Mutating an antibody Fv against Darcynin 1

The target is Darcynin 1, from Pseudomonadota: MTAAKPPVFTLFMLLRSQPAWLALSRAERGAYVAAEVSPILARWPQVGLRFYDAEAFSGRCTDLMVFETADLQAYAFLIDALRDTAFLGRPYFEVLEIIPALEDGYKACEAAA

The starting Fv, with its heavy (H:) and light (L:) chains each numbered sequentially: VH: EVQLVESGGGLVQPGGSLRLSCAASEFKLSEYNMSWVRQAPGKGLEWVSVILYFGVPSYADSVKGRFTISRDSSKNTLYLQMNSLRAEDTAVYYCARLNESPSLAYWGQGTLVTVSS VL: DIQMTQPPSPLFASVGDRVTITCRASQSILNYLAWYQQKPGKAPKLLIYKASTLQSGVPSRFSGSGSETEFTLTISSLQPDDFATYYCQQTFDGSTTFGQGTKVEIK

Structure prediction before any mutation:
């Protein structure tokens, strides 16, 4: 069945930066991301990403990674790969929660009824 | 209609440099993942580089450290800076826009790069 | 890197034939496979993505099947416009390699 496109999910990953990350210089952080994180992100380009600083606004989390994709299998592979790196494995960032969501999901539900 | 037009190809000596451009029309280049793919004369397709819409680049092992993919959103143009060129870099270079699955759904017509003494 | 293997070129066929082109991956790539058609002097054209999904505007005589390591592009009734070279591409990881191509030539 190829008639309908799969829904696009938005996945909000709430992060807390860890002392190991904070101890790195800005240059060291950039080099680490380029060497270890960026290749993983590029491996599954169907998974969109936006990164947000939240420290000024949230007492709960320091950062947000917001993923967008219709391909949750690719999302799962990407997360699995990140957990094998120091980014999430050491960790440099603790994952507090991942909140999956659909933009205006009630409108799609009304159309399907 | 989506259009991609490559330019900047030509004859260059080994060790030289060249910058390719890919002008995009009918879409905002900064909203899509973009790739360079090359094809040596009489040979198959070889992926060269991708830049994700949020700015993350990746490169084939054969070009890492020598080639740099970039873009200029104000000019809606994708670039490939090619340094330390070798004879084996001789190819037609295509720019392409990825779809969400991720496949190369739209291609330019290509620009020829010849690396020869 | 994931190696993608296609049968040797050329593959000879006549108009009206059912043509099957195979592609083998050196490891499982699930269904992350695309097929492209290329005619001499032209850019490649996407035919199939995710192993079996037909790209918009591509004639329905083209179909794709397979998963894991073995994939097939089928042309149900070959037309004159279908004499071309066909490439498979794995889209499973960032190395994103192509097969060497299979040229379909007139018998």
């Amino acid at each position: 069945m190829t008639a309908a496109k799969p829904p696009v999910f938005t996945l909000f990953m709430l992060l807390r930066s860890q002392p190991a990350w904070l101890a790195l210089s800005r240059a060291e952080r950039g080099a680490y991301v380029a060497a270890e994180v960026s290749p993983i992100l590029a491996r599954w380009p169907q998974v969109g990403l936006r990164f947000y600083d939240a420290e000024a606004f949230s007492g709960r989390c320091t950062d947000l990674m917001v993923f967008e994709t219709a391909d949750l299998q690719a999302y799962a592979f990407l997360i699995d790969a990140l957990r094998d790196t120091a980014f999430l494995g050491r960790p440099y960032f603790e994952v507090l929660e991942i909140i999956p969501a659909l933009e205006d999901g009630y409108k799609a539900c009304e159309a399907a009824a | 209609e989506v259009q991609l037009v490559e330019s900047g190809g030509g004859l260059v000596q080994p060790g030289g440099s060249l910058r390719l451009s890919c002008a995009a029309s009918e879409f905002k280049l900064s909203e899509y993942n973009m790739s360079w793919v090359r094809q040596a004369p009489g040979k198959g397709l070889e992926w060269v580089s991708v830049i994700l819409y949020f700015g993350v680049p990746s490169y084939a092992d054969s070009v890492k450290g020598r080639f740099t993919i970039s873009r200029d959103s104000s000019k809606n143009t994708l670039y490939l800076q090619m340094n330390s060129l070798r004879a084996e870099d001789t190819a037609v270079y295509y720019c392409a826009r990825l779809n969400e699955s991720p496949s190369l759904a739209y291609w330019g017509q290509g620009t020829l790069v010849t690396v020869s003494s | 890197d994931i190696q993608m293997t296609q049968p040797p070129s050329p593959l000879f066929a006549s108009v009206g034939d059912r043509v099957t082109i195979t592609c083998r991956a050196s490891q499982s790539i699930l269904n992350y496979l695309a097929w492209y058609q290329q005619k001499p002097g032209k850019a490649p054209k996407l035919l199939i993505y995710k192993a079996s999904t037909l790209q918009s505007g591509v004639p329905s005589r083209f179909s794709g099947s397979g998963s894991e390591t073995e994939f097939t592009l089928t042309i149900s009734s070959l037309q004159p416009d279908d004499f071309a070279t066909y490439y498979c591409q794995q889209t499973f990881d960032g190395s994103t390699t192509f097969g060497q191509g299979t040229k379909v030539e007139i018998k």

Every structure here is a prediction, and every binding outcome is inferred from those structures rather than measured.

Step 1. Q: What does H:F54→L, in CDR-H2, do?
A: Predicted affinity is much lower, so the start remains the parent sequence. H:F54 lies against target L41, G48 and L49, where a helix neighbours a strand. Leucine may be unable to cover this patch as a flat ring does, but the mutant cannot be placed reliably, so its contacts are unknown.

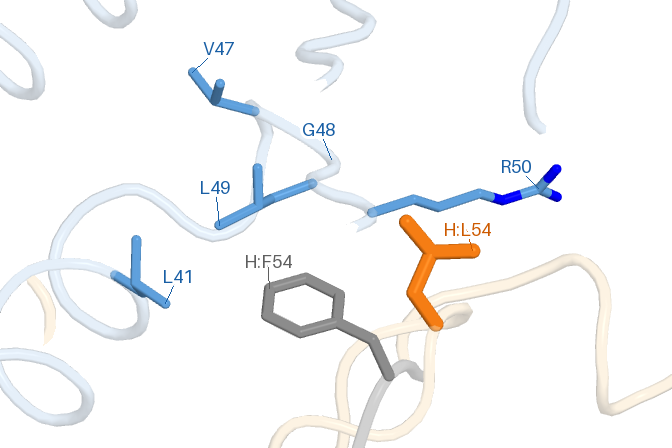
H:F54→L, with the old side chain in gray, the new one in orange and target L41, V47, G48, L49 and R50 in blue. Here and below, any dashes link polar atoms that lie close in one sampled model; the discussion ignores those that don't recur across predictions.

Step 2. Q: How does H:F54→Y fare?
A: It is predicted to improve binding and joins the parent sequence. Tyrosine keeps a ring against target G48 and L49, though the L41 contact drops out. Its hydroxyl forms no steady hydrogen bond with the target, so the contacts leave the gain unexplained.

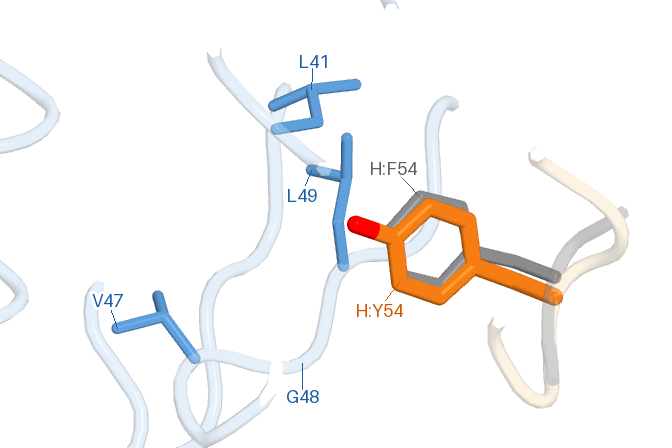
H:F54→Y beside target L41, V47, G48 and L49.

Step 3. Q: What follows from H:L104→F in CDR-H3 together with L:N31→D in CDR-L1?
A: Predicted affinity is higher, and both mutations are kept. Neither position touches the target consistently, before or after. Elsewhere, H:Y54 reaches target L41, while L:L30 leaves target Q73. The effect may be indirect, perhaps through loop positioning, and cannot be assigned to either mutation.

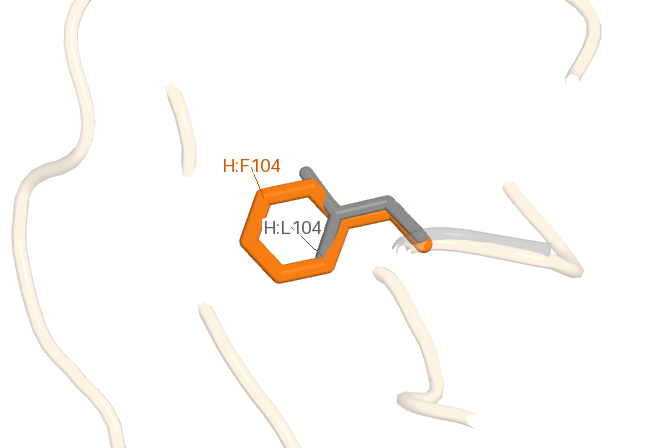
H:L104→F, with no target residue near enough to draw.

Step 4. Q: What about H:Y54→F with H:V56→I, both in CDR-H2?
A: The pair is predicted to impair binding and is dropped. H:F54 holds target G48 and L49 but loses L41, while H:I56 meets target S38 as valine does. Step 2 suggests that removing the hydroxyl contributes, though isoleucine's share is unknown.

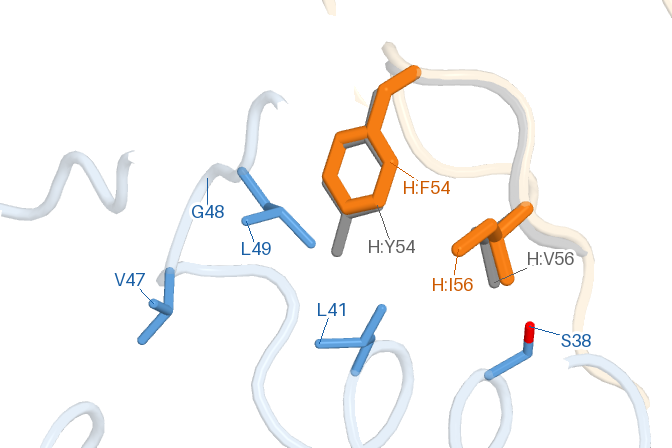
H:Y54→F and H:V56→I with target S38, L41, G48 and L49.

Step 5. Q: What comes of combining H:P102→A in CDR-H3 and L:S95→R in CDR-L3?
A: Together they give higher predicted affinity and enter the parent sequence. Alanine keeps proline's contacts with target P45 and Q46, and neither L:S95 nor L:R95 steadily meets the target. Nearby, the L:T91 backbone gains a hydrogen bond to target Q46, and L:D93 a salt bridge to target R43. In exchange, H:L52 leaves target L41 and A42, and the L:F92 backbone loses its hydrogen bond to target W44. The loops seem to settle differently, which either mutation could cause.

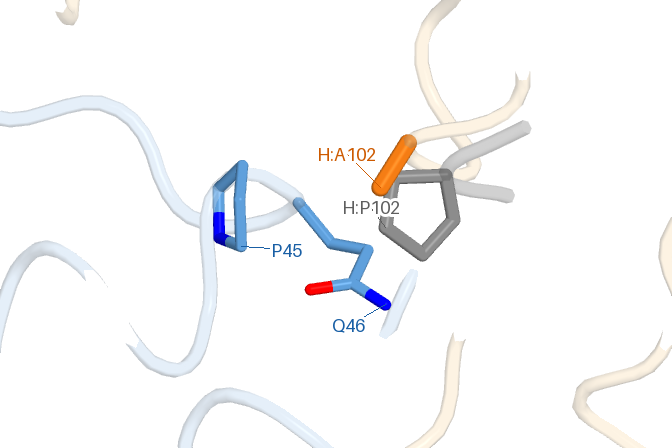
H:P102→A next to target P45 and Q46.

Step 6. Q: What happens with H:Y54→I?
A: Predicted affinity is far lower, and tyrosine stays. Where the ring spans target L41, G48 and L49, isoleucine reaches only L49, and L:F92 also loses target F77. New contacts from H:L52 to target L41 and A42, and from H:Y53 to target R50, do not compensate. Glycine leaves the strand's backbone exposed, which probably suits a flat ring better than a branched side chain.

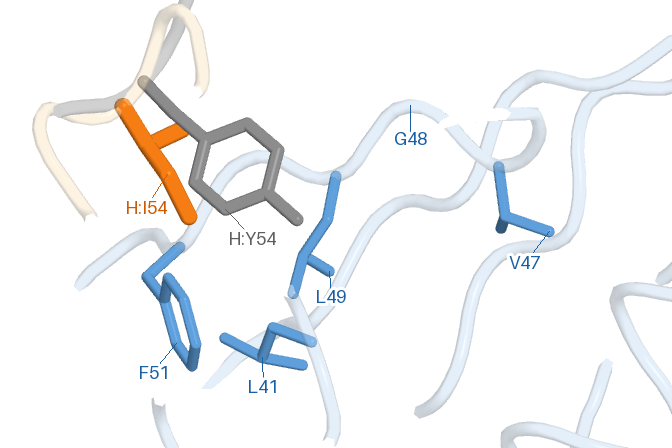
H:Y54→I near target L41, G48, L49 and F51.

Step 7. Q: How does L:D93→T, in CDR-L3, compare with the parent sequence?
A: It is predicted to impair binding and is not kept. Aspartate pairs with the positive charge of target R43, whereas neutral threonine only grazes it. The lost salt bridge is a plausible cost when no new contact offsets it.

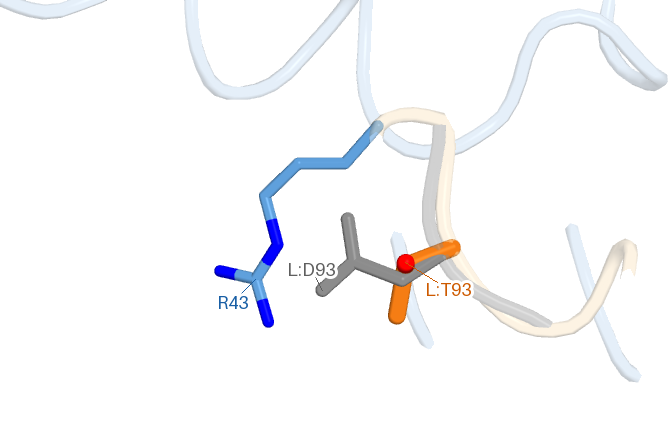
L:D93→T beside target R43.

Step 8. Q: What is the effect of H:Y53→L in CDR-H2 plus L:F92→L in CDR-L3?
A: The result is much lower predicted affinity, so the parent sequence stands. There, H:Y53 rests on target G48 and hydrogen-bonds to the L49 backbone, while L:F92 leans on target F77. Leucine has neither a ring nor a hydrogen-bonding side chain. No dependable model of the mutant complex emerges, and the loss could come from either mutation or both.

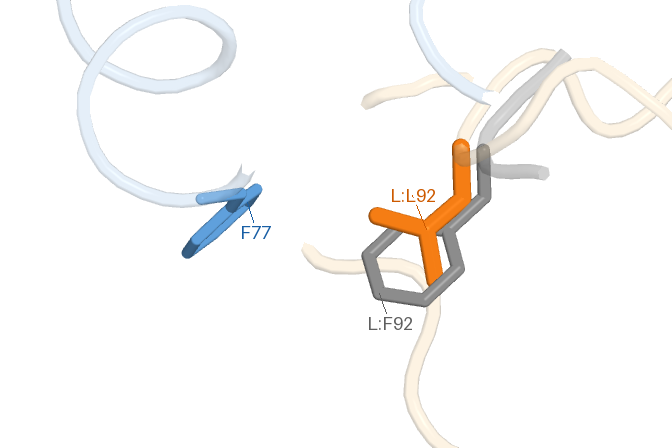
L:F92→L beside target F77.

Step 9. Q: Where does H:E100→Q, in CDR-H3, lead?
A: Predicted affinity is about the same, and glutamate is retained. Although H:E100 forms a salt bridge with target K5 in the starting design, by now it only brushes K5 and Q46. Glutamine is similarly loose against target V8, Q46 and A70, so the charge appears to matter little.

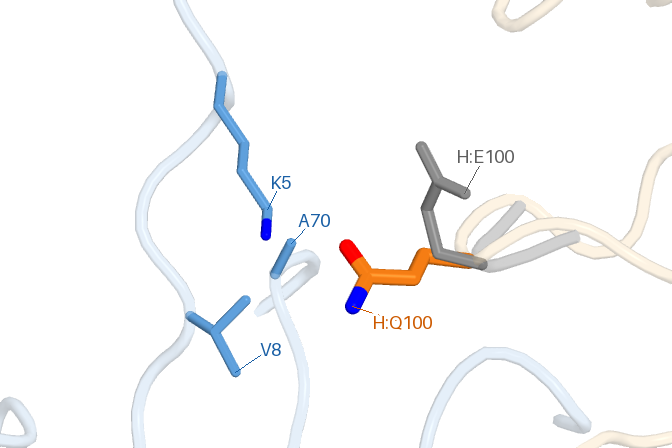
H:E100→Q with target K5, V8 and A70.

Step 10. Q: What do H:A102→T and L:D93→Y do together?
A: They are predicted to impair binding severely, and neither is kept. Threonine still meets target P45 and Q46, while tyrosine lies against target R43 without the salt bridge. H:L98 loses target P45, and L:T91 its hydrogen bond to target Q46. Added bulk may disturb the fit around this target loop, though the two mutations' effects cannot be separated.

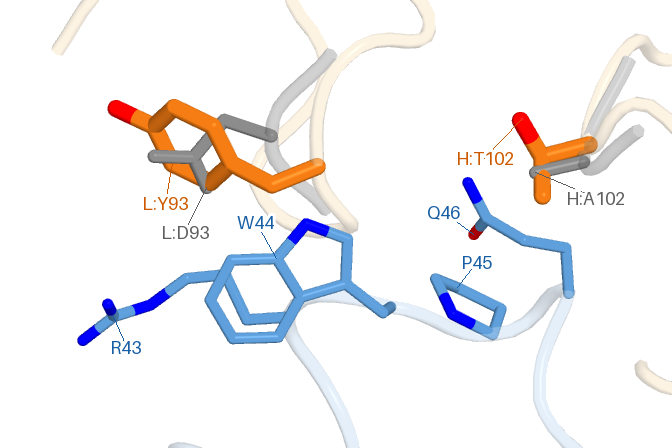
H:A102→T and L:D93→Y with target R43, W44, P45 and Q46.

Step 11. Q: And H:Y54→L with L:K50→R, in CDR-L2?
A: Predicted affinity is much lower, and the pair is discarded. Arginine turns lysine's glancing contact with target D71 into a salt bridge, but H:L54 keeps only target L49, losing L41 and G48. H:L52 and H:Y53 pick up target L41 and R50, respectively, while L:T91 and L:F92 lose target Q46 and F77. Steps 1 and 6 point to the missing ring as the likelier cause.

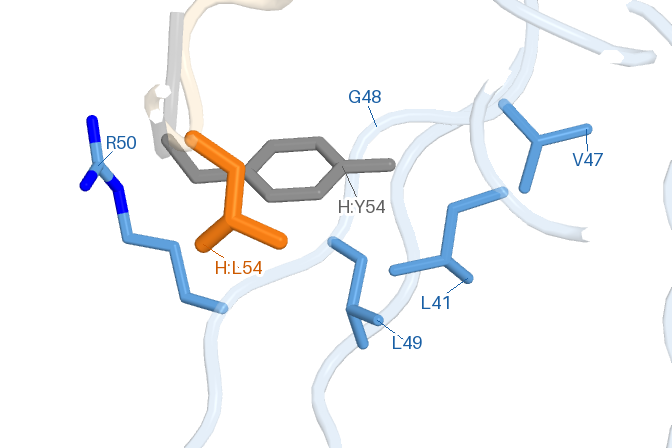
H:Y54→L near target L41, G48, L49 and R50.

Step 12. Q: What does L:T53→A, in CDR-L2, do?
A: It leaves predicted affinity essentially unchanged and is not adopted. Neither side chain makes lasting contact with the target, so there is probably little to gain or lose.

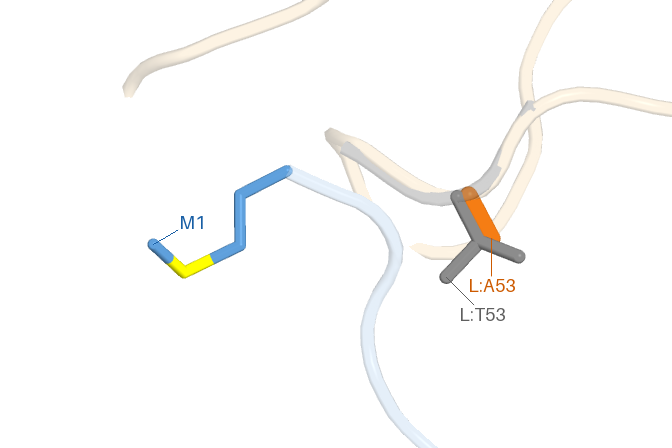
L:T53→A with target M1.

Step 13. Q: How does H:E100→D fare?
A: Predicted binding hardly changes, and the parent sequence stays. Glutamate skims target K5 and Q46, and the shorter aspartate only Q46. As in step 9, the position looks peripheral.

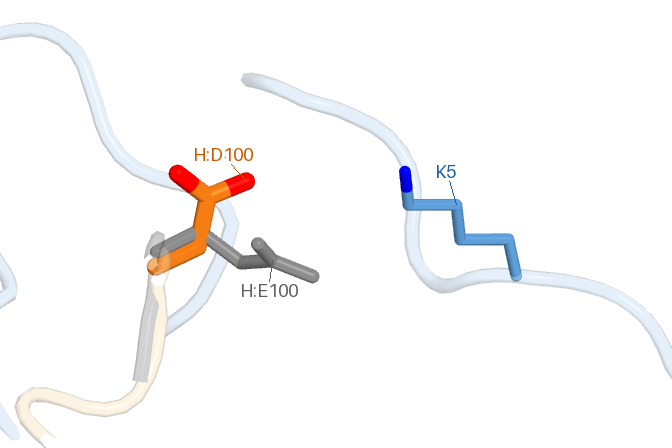
H:E100→D near target K5.

Step 14. Q: What happens when H:Y54→N accompanies L:G94→P, in CDR-L3?
A: The combination is predicted to impair binding greatly and is dropped. Small, polar asparagine has no steady hold on the patch that tyrosine covers. Proline touches target R43 but loses glycine's backbone-to-backbone hydrogen bond with it, perhaps because proline is rigid and lacks an amide hydrogen. H:L52, H:L98 and H:A102 all leave target P45. New contacts from H:L52 to target A42 and H:E100 to target A70, and a salt bridge from L:K50 to target D71, fall short. Both mutations may contribute.

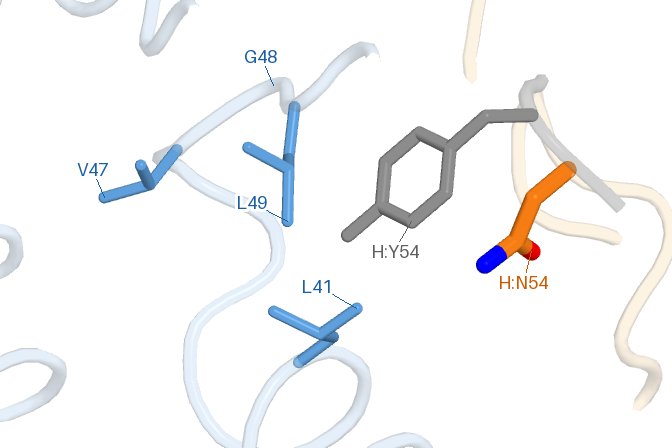
H:Y54→N beside target L41, V47, G48 and L49.

Step 15. Q: What comes of H:L98→V, in CDR-H3, with L:D93→G?
A: Predicted affinity stays about level, so the parent sequence is retained. The shorter valine loses target P45, and glycine trades the R43 salt bridge for faint contact with target R43 and W44. Meanwhile, L:Y32 hydrogen-bonds to the backbone of target A74, L:K50 forms a salt bridge with target D71, and L:F92 moves from target F77 to W44. These gains may balance the losses.

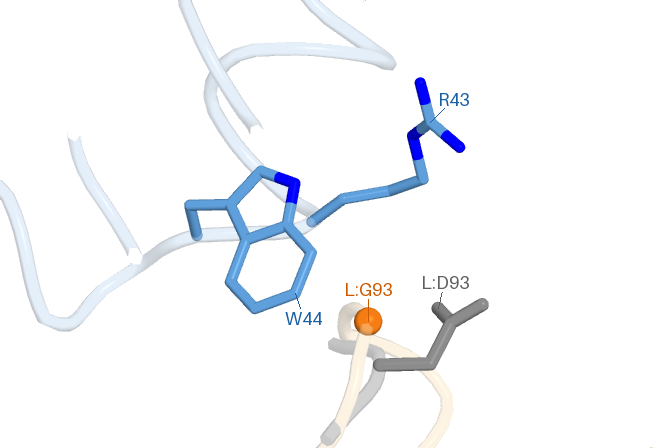
L:D93→G beside target R43 and W44.

Q: Which design is best overall?
A: It is the one from step 5, carrying H:F54→Y, H:P102→A, H:L104→F, L:N31→D and L:S95→R. Its predicted affinity is much higher than that of the start, and its interface is modelled with confidence.

Its sequence: VH: EVQLVESGGGLVQPGGSLRLSCAASEFKLSEYNMSWVRQAPGKGLEWVSVILYYGVPSYADSVKGRFTISRDSSKNTLYLQMNSLRAEDTAVYYCARLNESASFAYWGQGTLVTVSS VL: DIQMTQPPSPLFASVGDRVTITCRASQSILDYLAWYQQKPGKAPKLLIYKASTLQSGVPSRFSGSGSETEFTLTISSLQPDDFATYYCQQTFDGRTTFGQGTKVEIK

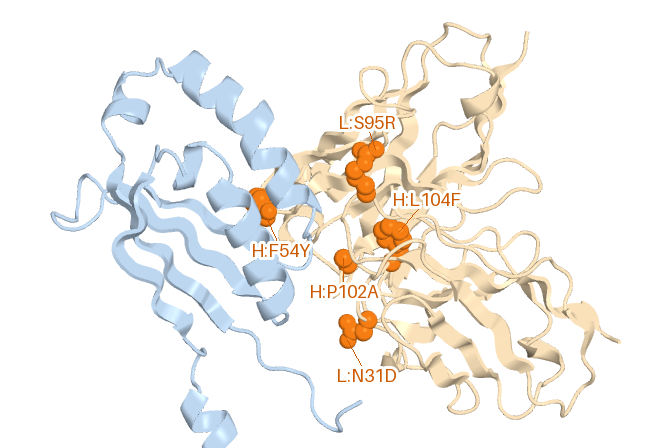
The final complex, with the target in pale blue, the binder in pale orange and side chains that differ from the start as orange spheres.

Q: What does this target want from a binder?
A: The predictions most clearly favor an aromatic ring at H:54, preferably tyrosine, over target L41, G48 and L49. They also favor keeping H:Y53 on that strand and L:F92 against target F77, although these two rings are only replaced together.

Around target P45 and Q46, the favored design supplies hydrogen bonds from H:N33 and the L:T91 backbone, with nonpolar contact from H:L52, H:L98 and the small H:A102. Target R43 is met by the acidic L:D93 and the backbone of L:G94, though other contacts may substitute for that salt bridge. H:100 and L:53 tolerate the mutations tried.

The predictions argue against threonine at L:93, the bulkier pairing of H:T102 with L:Y93, the pairing of H:N54 with L:P94 and, above all, a branched aliphatic side chain in place of the ring at H:54.